Target, a STAS/SEC14 domain-containing protein from Marinilabiliaceae: MDITVREDMMEIEIDRFVTIEDIVEAVNRYADGFDRLPSNHKLVINATKCRSNIRLRDLSKLDEVNRLLSERFDLLKVAILLSDPMYTAICMVYQQLIKSDRYFVQVFSTRSAAYSWLGKDVYSAKEC

Starting nanobody (numbered sequentially, as is the target): EVQLVESGGGLVQPGGSLRLSCAASGFTFSIYIIAWFRQAPGKEREGVSGIASALGYTYYADSVKGRFTISSDNAKNTVYLQMNSLRPEDTAVYYCARTRRISSKGLSVSNAEYWGKGTLVTVSS

This is the structural model for those sequences.
């Protein structure tokens, strides 16, 4: 795992095998720190080197996680970087399952598109 | 302003233990990466251990694995380095830093944005 922090954004590069249980555990650990996190938060998950056994059926295991994330933040935006078509399709289904005005997930194939989406509310975030 | 204040250094016999503390202020502690570096006399500053508290991710240099434990107390904005089974080669000034990056491949001095003043650890019989 490779973690980079810039200004108000965290980027996590994952280059290992990941299960749905790993995701649930990671979110619960992240939620334990919520009393110290910004109420508006931006996250890039670079999963382009990631491998997984996650299937469409597993997405229902994220229902409690989605509820927790939707309640904790005033605004949470998560950009997920993927290159594998199957993982991309699963992630796009997940994206549509989230019913929240406070928690947003979107999948991208490039870092530049993800960064643009995360900075969309701040047009001065044009590259210097 | 960003501040990092180390404490807990001192003189200890080989095989002994020390706990270093790094008190952080001026930033949202839980979303940043805090790391310990050390510099022995005549040596380059090197990464020792790091923690990304929001993710529970920790890194240890091979030379300290199994002997050192990094932890955080988010309520106190403090990172700890528990150093056990100390050896003479652990003698160094230990620096707390806020770093831009942590990975399984290590900690780079070039990624450190802010440094503490350091605390001296001497391991001598």
């Amino acid at each position: 795992m490779d973690i980079t922090v810039r200004e108000d954004m965290m980027e996590i590069e994952i280059d290992r095998f990941v299960t749905i249980e790993d995701i649930v555990e990671a979110v619960n650990r992240y939620a334990d720190g919520f009393d110290r996190l910004p109420s508006n938060h931006k996250l890039v998950i670079n999963a382009t080197k990631c491998r997984s056994n996650i299937r469409l059926r597993d997405l229902s295991k994220l229902d409690e996680v989605n509820r927790l994330l939707s309640e904790r933040f005033d605004l949470l935006k998560v950009a997920i970087l993927l290159s594998d078509p199957m993982y991309t399709a699963i992630c796009m289904v997940y994206q549509q399952l989230i019913k929240s005005d406070r928690y947003f997930v979107q999948v991208f194939s490039t870092r530049s598109a993800a960064y643009s989406w995360l900075g969309k509310d701040v047009y001065s975030a044009k590259e210097c | 302003e960003v501040q990092l204040v180390e404490s807990g250094g001192g003189l200890v016999q080989p095989g002994g233990s020390l706990r270093l503390s790094c008190a952080a202020s001026g930033f949202t502690f839980s979303i940043y990466i805090i790391a310990w570096f050390r510099q022995a006399p005549g040596k380059e500053r090197e990464g020792v251990s790091g923690i990304a508290s929001a993710l529970g991710y920790t890194y240890y240099a091979d030379s300290v694995k199994g002997r050192f434990t990094i932890s955080s107390d988010n309520a106190k904005n403090t990172v700890y380095l528990q150093m056990n089974s100390l050896r003479p080669e652990d003698t160094a000034v230990y620096y707390c830093a806020r770093t831009r990056r942590i990975s399984s491949k290590g900690l780079s001095v070039s990624n450190a944005e802010y440094w503490g003043k350091g605390t001296l650890v001497t391991v001598s019989s």

All structures and mutation effects described here were predicted by computation rather than measured.

## Candidate 1

The binder carrying Y32I+L55F+Y57L was predicted to underperform its parent, the starting design, in binding the target. In CDR1, Tyr32 had rested on target Val5 and hydrogen-bonded to the target Glu7 backbone; isoleucine, shorter and without a hydroxyl, kept neither contact. In CDR2, Phe55 exchanged target Ile12 for Tyr30, while Leu57 still covered target Met1 and Ile3. Removing Tyr32 was a plausible cause, and the parent was kept.

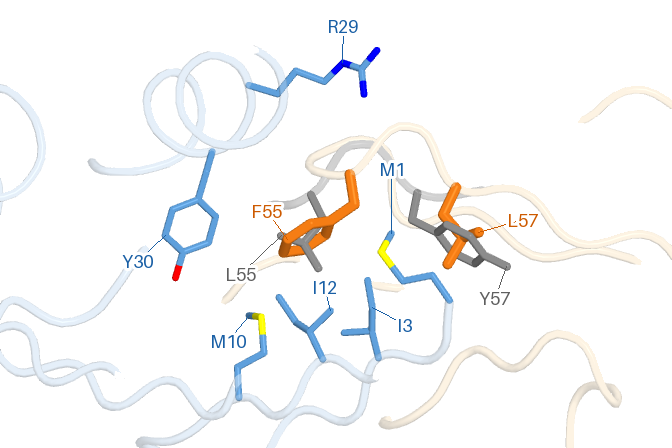
L55F+Y57L near target Met1, Ile3, Met10, Ile12 and Tyr30, with old side chains in gray, new ones in orange and target residues in blue. In every panel, a dashed line is a polar contact in that particular model; the description keeps to bonds found in a majority of the models.

## Candidate 2

Predicted engagement of the target by the S30G+Y57M+I102T variant waned. Gly30 gave up the packing and backbone hydrogen bond that serine had made with target Arg36, whereas Met57 preserved the tyrosine's contacts. In CDR3, Thr102 kept the main-chain hydrogen bond to target Ile3 but no longer packed against it, suggesting that a small polar side chain covered this hydrophobic strand poorly.

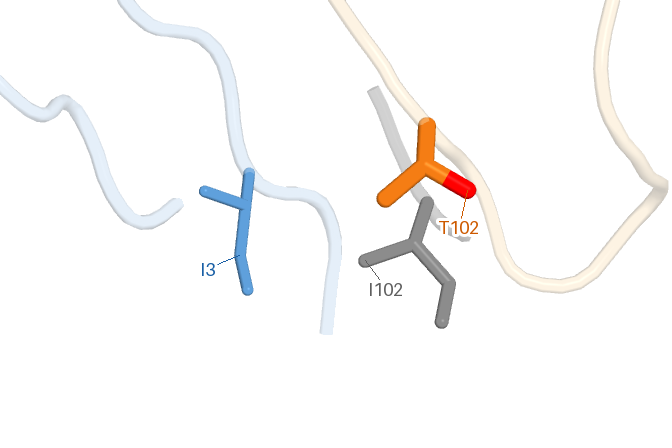
I102T beside target Ile3.

## Candidate 3

The S30R+Y57F+R101K mutant was expected to bind about as avidly as the parent, which was retained. Binder Arg30 left target Arg36 for hydrogen bonds to the backbone of target Tyr30 and Asp32, but approached the like charge of target Arg72. Phe57 preserved the contacts with target Met1 and Ile3, and Lys101 lost the salt bridge to target Asp2. Neither that bridge nor the Tyr57 hydroxyl seemed essential, although gains and losses may have cancelled.

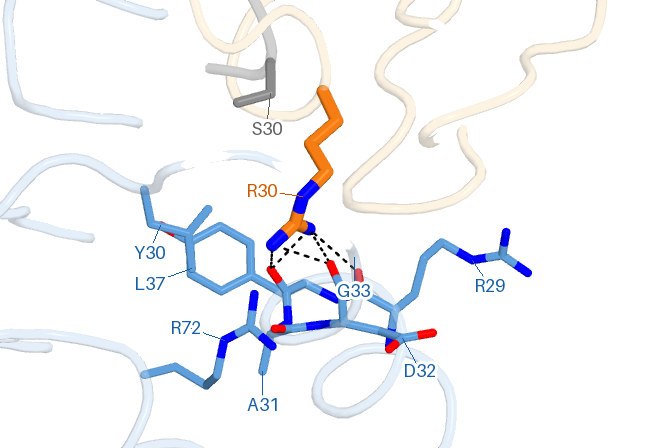
S30R near target Tyr30, Asp32 and Arg72.

## Candidate 4

With L55R+R100A+S103V, the binder was predicted to bind far less tightly. No reliable pose emerged, so only the original contacts could be assessed. Leu55 had occupied a hydrophobic patch of target Ile3, Met10 and Ile12, probably a costly place for a charge. In CDR3, Arg100 had bonded to target Val5 through its main chain, and Ser103 had lain against target Asp2.

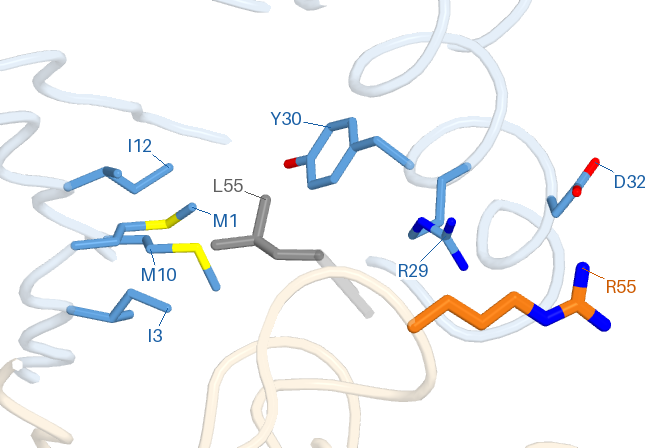
L55R laid onto the parent's pose, near target Ile3, Met10 and Ile12.

## Candidate 5

The binder carrying R100M+R101K+I102L outperformed the parent in predicted binding and became the new parent. Met100 and Leu102 preserved the main-chain hydrogen bonds to target Val5 and Ile3. Lys101 lay against target Asp2 without a salt bridge, binder Ser103 now hydrogen-bonded to that aspartate, and binder Tyr32 gained contact with target Asp8. Removing a positive charge near target Arg6 may have helped, but no mutation could be credited alone.

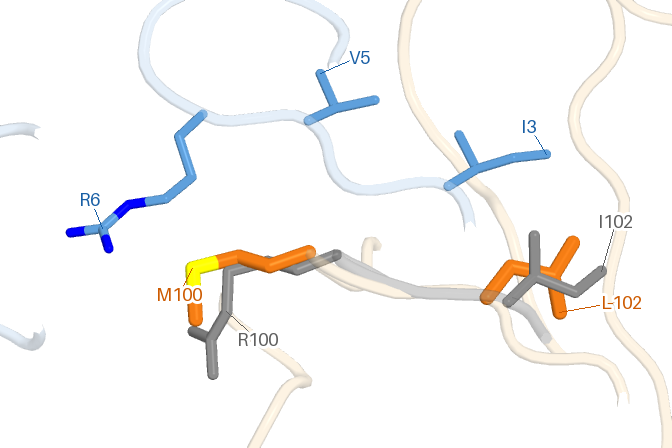
R100M+I102L along target Ile3, Val5 and Arg6.

## Candidate 6

Modelled engagement of the target by the S30N+L55Y+S104D variant fell steeply. Asn30 reached target Arg36, which Ser30 had not done in this parent. Tyr55, however, exchanged target Ile3 for Tyr30 and brought a hydroxyl to a largely nonpolar patch. Asp104 in CDR3 hydrogen-bonded to the target Met1 backbone but sat near the like charge of target Asp2. These liabilities may have outweighed the gains, which included a salt bridge from binder Lys101 to target Asp2.

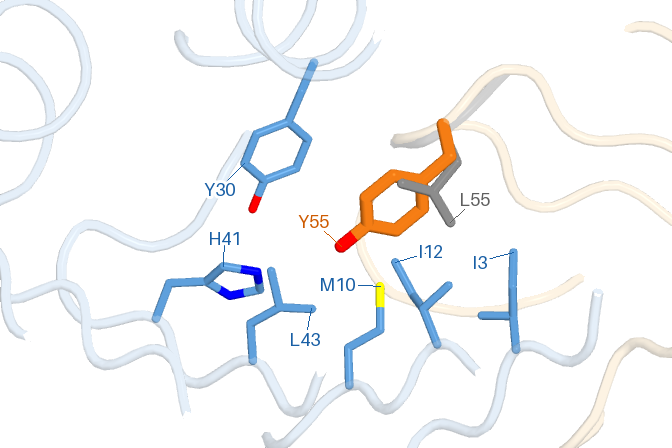
L55Y among target Ile3, Met10, Ile12 and Tyr30.

## Candidate 7

The L55W+Y57W+S103K mutant was expected to bind less avidly than the parent. Trp55 left target Ile3 and Ile12, keeping Met10 and reaching Tyr30, Phe34 and Leu37. Trp57 added packing on target Ile12 and a hydrogen bond to target Tyr30. Lys103 lay against target Asp2 but lacked the serine's hydrogen bond. Broader coverage thus brought no net benefit, perhaps because the bulky rings fitted less closely.

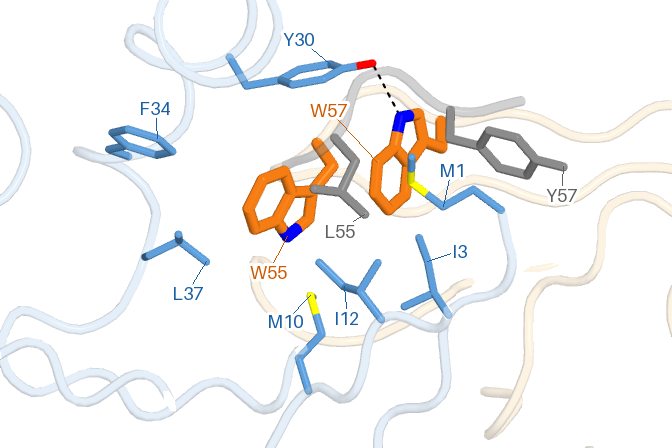
L55W+Y57W near target Ile3, Met10, Ile12, Tyr30, Phe34 and Leu37.

## Candidate 8

With L55P+L102Q+S103G, the binder appeared in the prediction to bind far less tightly, and its placement was uncertain. Proline removed the leucine that had covered target Ile3, Met10 and Ile12 and may have distorted CDR2. Gln102 put a polar group beside target Ile3, and Gly103 lacked the hydroxyl that had bonded to target Asp2. Any of these could have contributed.

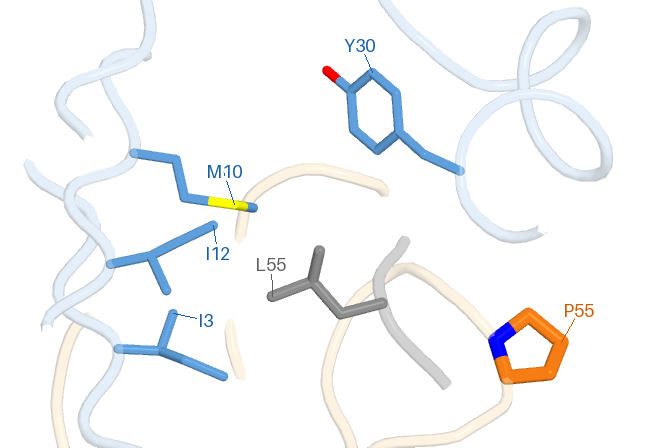
L55P laid onto the parent's pose, near target Ile3, Met10, Ile12 and Tyr30.

## Candidate 9

The binder carrying T28E+I31N+M100L was predicted to underperform the parent. In CDR1, Thr28 had packed against target Pro38, and Ile31 against target Asp8, Pro38 and His41; their more polar replacements only grazed these surfaces. Binder Tyr32 also lost its hydrogen bond to the target Asp8 backbone. Because Leu100 kept the main-chain bond to target Val5, looser CDR1 packing was the likelier explanation.

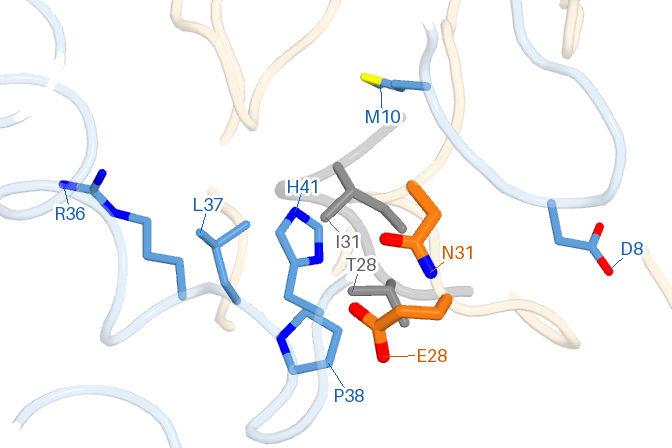
T28E+I31N near target Asp8, Pro38 and His41.

## Candidate 10

Predicted engagement of the target by the Y57F+M100W+L102K variant dropped sharply, leaving no dependable pose. Phe57 had been tolerated in candidate 3, which pointed toward the CDR3 mutations. Met100 and Leu102 had paired with the backbone of target Val5 and Ile3, and a bulky indole or a charged lysine may have obstructed that close approach.

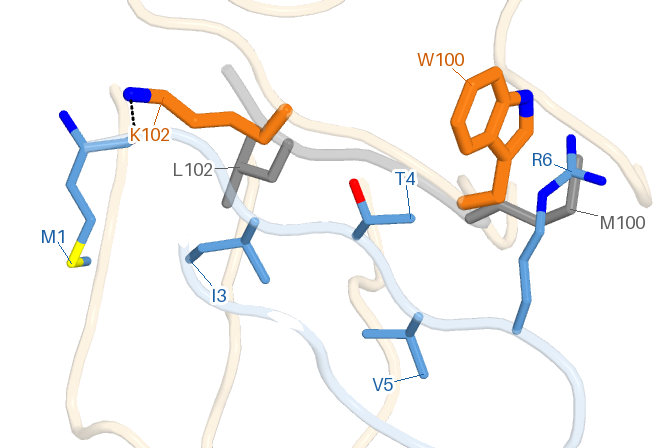
M100W+L102K beside target Ile3, Val5 and Arg6.

## Candidate 11

The Y32W+K101L+L102P mutant was expected to bind far less avidly than the parent and could not be placed with confidence. Trp32 removed the tyrosine that had packed on target Val5 and hydrogen-bonded to target Asp8, while Leu101 removed a positive charge beside target Asp2. Proline lacks an amide hydrogen and restricts the backbone, so Pro102 may have disrupted pairing with target Ile3.

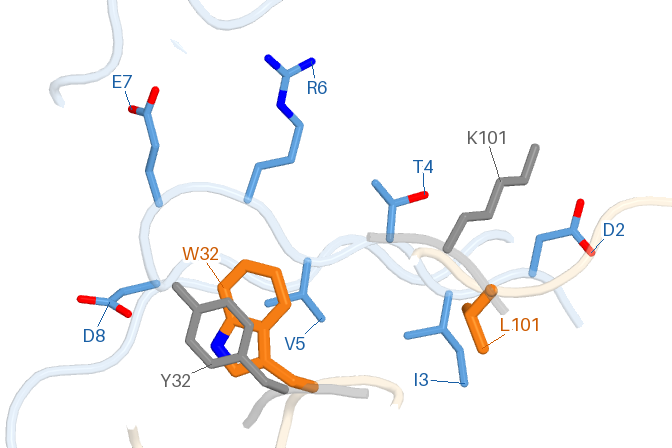
Y32W+K101L laid onto the parent's pose, along target Asp2 through Asp8.

## Candidate 12

With S30Q+I31L+A54Y, the binder was predicted to bind much less tightly. Gln30 gained contact with target Arg36, and Tyr54 in CDR2 packed on target Met10 and Leu37, where alanine had made little contact. Leu31, however, kept target Pro38 while losing Asp8 and His41, and binder Tyr32 lost its hold on target Asp8. The altered branching at position 31 or the bulk at 54 may have unseated CDR1.

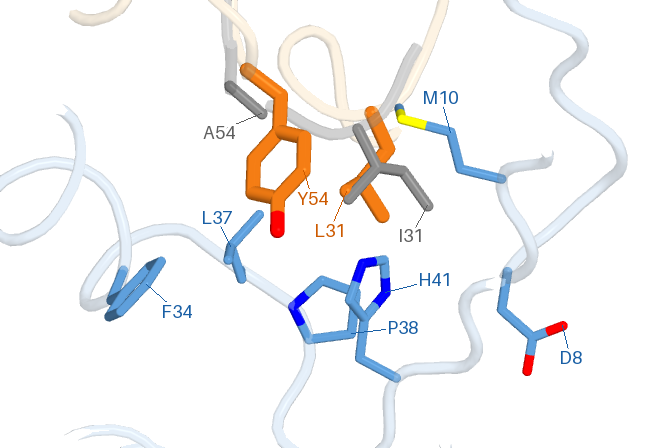
I31L+A54Y near target Asp8, Met10, Leu37, Pro38 and His41.

## Candidate 13

The binder carrying S30N+I31F+L55I was predicted to outperform the parent and replaced it. Phe31 retained target Asp8, Pro38 and His41 and extended to Val5, Met9, Met10 and Leu37, apparently filling a largely hydrophobic cleft between strand and loop. Ile55 kept target Ile3 and Ile12 but released Met10, and Asn30 rested against target Arg36. Binder Tyr32 switched its hydrogen bonding from target Asp8 to the Glu7 backbone. The aromatic packing was the most conspicuous gain, although it was not tested alone.

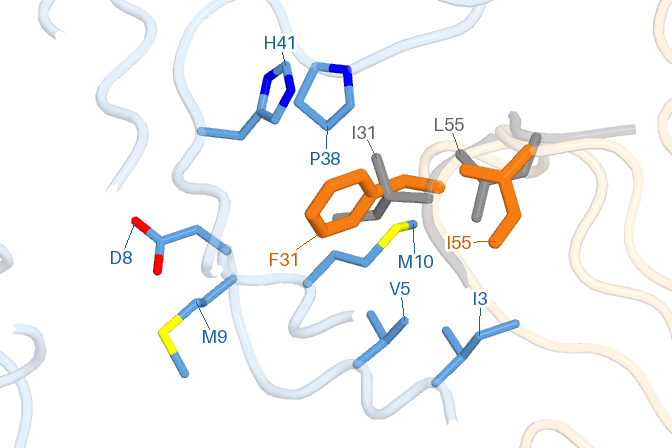
I31F+L55I near target Ile3, Val5, Met10, Pro38 and His41.

## Candidate 14

Computed engagement of the target by the N30S+I33E+S103N variant declined greatly, and no credible pose was found. Ser30 restored a residue tolerated in earlier parents, while Asn103 altered the hydrogen-bond partner of target Asp2. Ile33 in CDR1 had packed on target Ile3 and Val5, and forcing a carboxylate against these nonpolar side chains seemed the most probable cause.

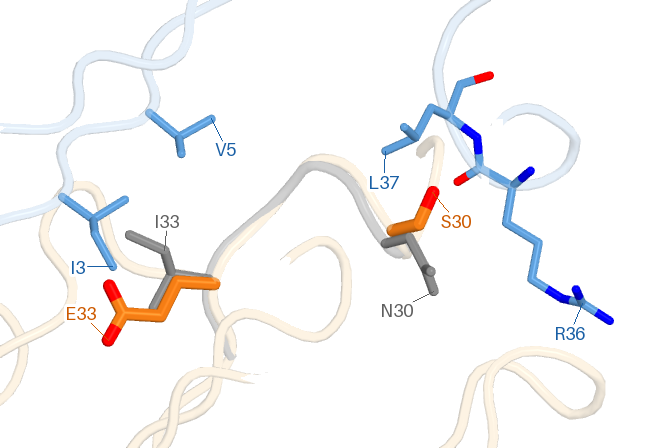
N30S+I33E laid onto the parent's pose, near target Ile3, Val5 and Arg36.

## Candidate 15

The T99D+M100L+S108T mutant was expected to bind much as the parent did and was not carried forward. CDR3 positions 99 and 108 made no lasting target contact before or after mutation. Leu100 reproduced both the methionine's main-chain bond to target Val5 and its packing on target Arg6, suggesting that either medium-sized nonpolar residue suited this site.

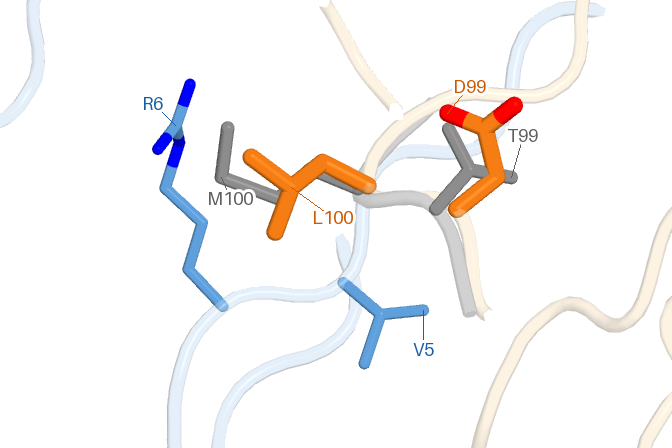
T99D+M100L near target Val5 and Arg6.

## Candidate 16

With N30F+Y32I+S53T, the binder appeared in the prediction to bind less tightly. Phe30 left target Arg36 for a broad surface including target Tyr30, Phe34, Leu37 and His41, and binder Phe31 lost target Val5, perhaps through crowding. Thr53 in CDR2 remained peripheral. As in candidate 1, Ile32 lost the hydrogen bond to target Glu7 and firm packing on Val5, supporting a role for the tyrosine.

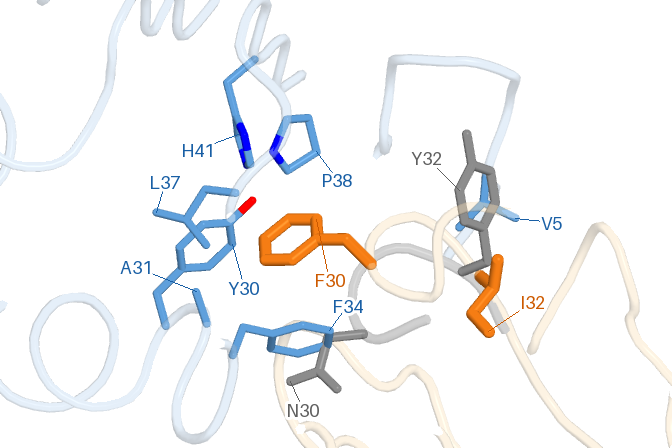
N30F+Y32I near target Val5, Tyr30, Phe34, Leu37 and His41.

## Candidate 17

The binder carrying N30Q+L102N+S104H fell far short of the parent in predicted binding and had no well-defined pose. Gln30 lengthened the side chain that had met target Arg36, and His104 enlarged one that had only brushed target Met1 and Asp2. Asn102 again placed a polar residue beside target Ile3, a recurring feature of candidates with weaker predictions, though never an isolated one.

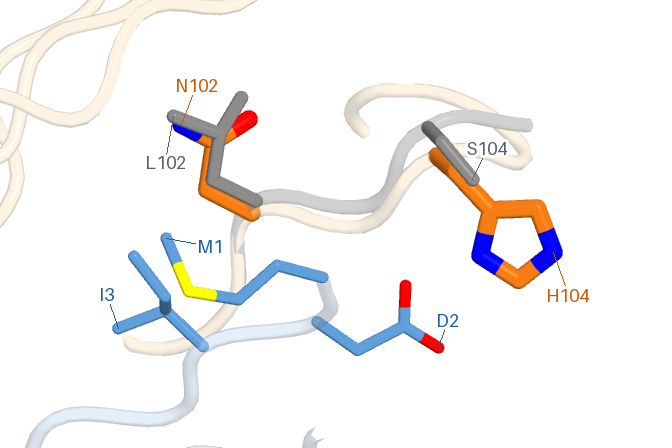
L102N+S104H beside target Met1, Asp2 and Ile3.

## Candidate 18

Predicted engagement of the target by the F31K+G56D+M100S variant waned severely. Lys31 kept target His41 and hydrogen-bonded to the target Asn40 backbone but abandoned the rest of the phenylalanine's cleft. Ser100 kept the main-chain bond to target Val5 while losing the packing on Arg6. Asp56 in CDR2, like glycine, only skimmed target Arg29. The loss of nonpolar packing probably accounted for the decline.

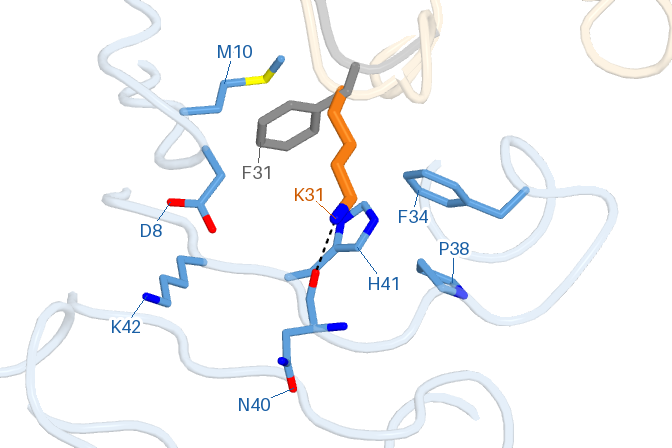
F31K near target Asp8, Met10, Pro38, Asn40 and His41.

## Final design and target preferences

Candidate 13 was the best design overall. It carried S30N+I31F+L55I+R100M+R101K+I102L, had a confidently modelled interface and was predicted to bind far better than the starting nanobody.

Final sequence: EVQLVESGGGLVQPGGSLRLSCAASGFTFNFYIIAWFRQAPGKEREGVSGIASAIGYTYYADSVKGRFTISSDNAKNTVYLQMNSLRPEDTAVYYCARTMKLSSKGLSVSNAEYWGKGTLVTVSS

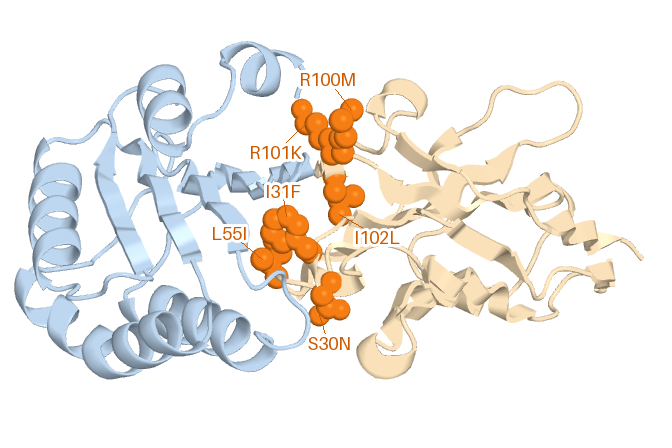
The final complex, with the target in pale blue, the binder in pale orange and side chains that differ from the start as orange spheres.

The predictions favored a binder that paired its CDR3 backbone with target Ile3 and Val5 and covered the adjoining hydrophobic surface with closely fitting side chains. In CDR3, this meant methionine or leucine at 100, leucine or isoleucine at 102, and serine at 103 beside target Asp2; a salt bridge from 101 appeared dispensable. In CDR1, they favored phenylalanine at 31 between target Met10, Leu37, Pro38 and His41, tyrosine at 32 against target Val5 and the Glu7–Asp8 loop, and isoleucine at 33 over target Ile3 and Val5. Thr28 and Asn30 met the target's Arg36–Pro38 loop, with position 30 tolerating some variation. In CDR2, they favored isoleucine or leucine at 55 over target Ile3 and Ile12, and tyrosine or phenylalanine at 57 over target Met1 and Ile3.

The predictions disfavored polar or charged residues at binder positions 31, 33, 55 and 102, aromatic rings at 55, proline at 55 or 102, replacement of Tyr32, and an added negative charge near target Asp2. Because every candidate combined several mutations, these preferences remained inferences, and a larger contact surface did not by itself ensure stronger predicted binding.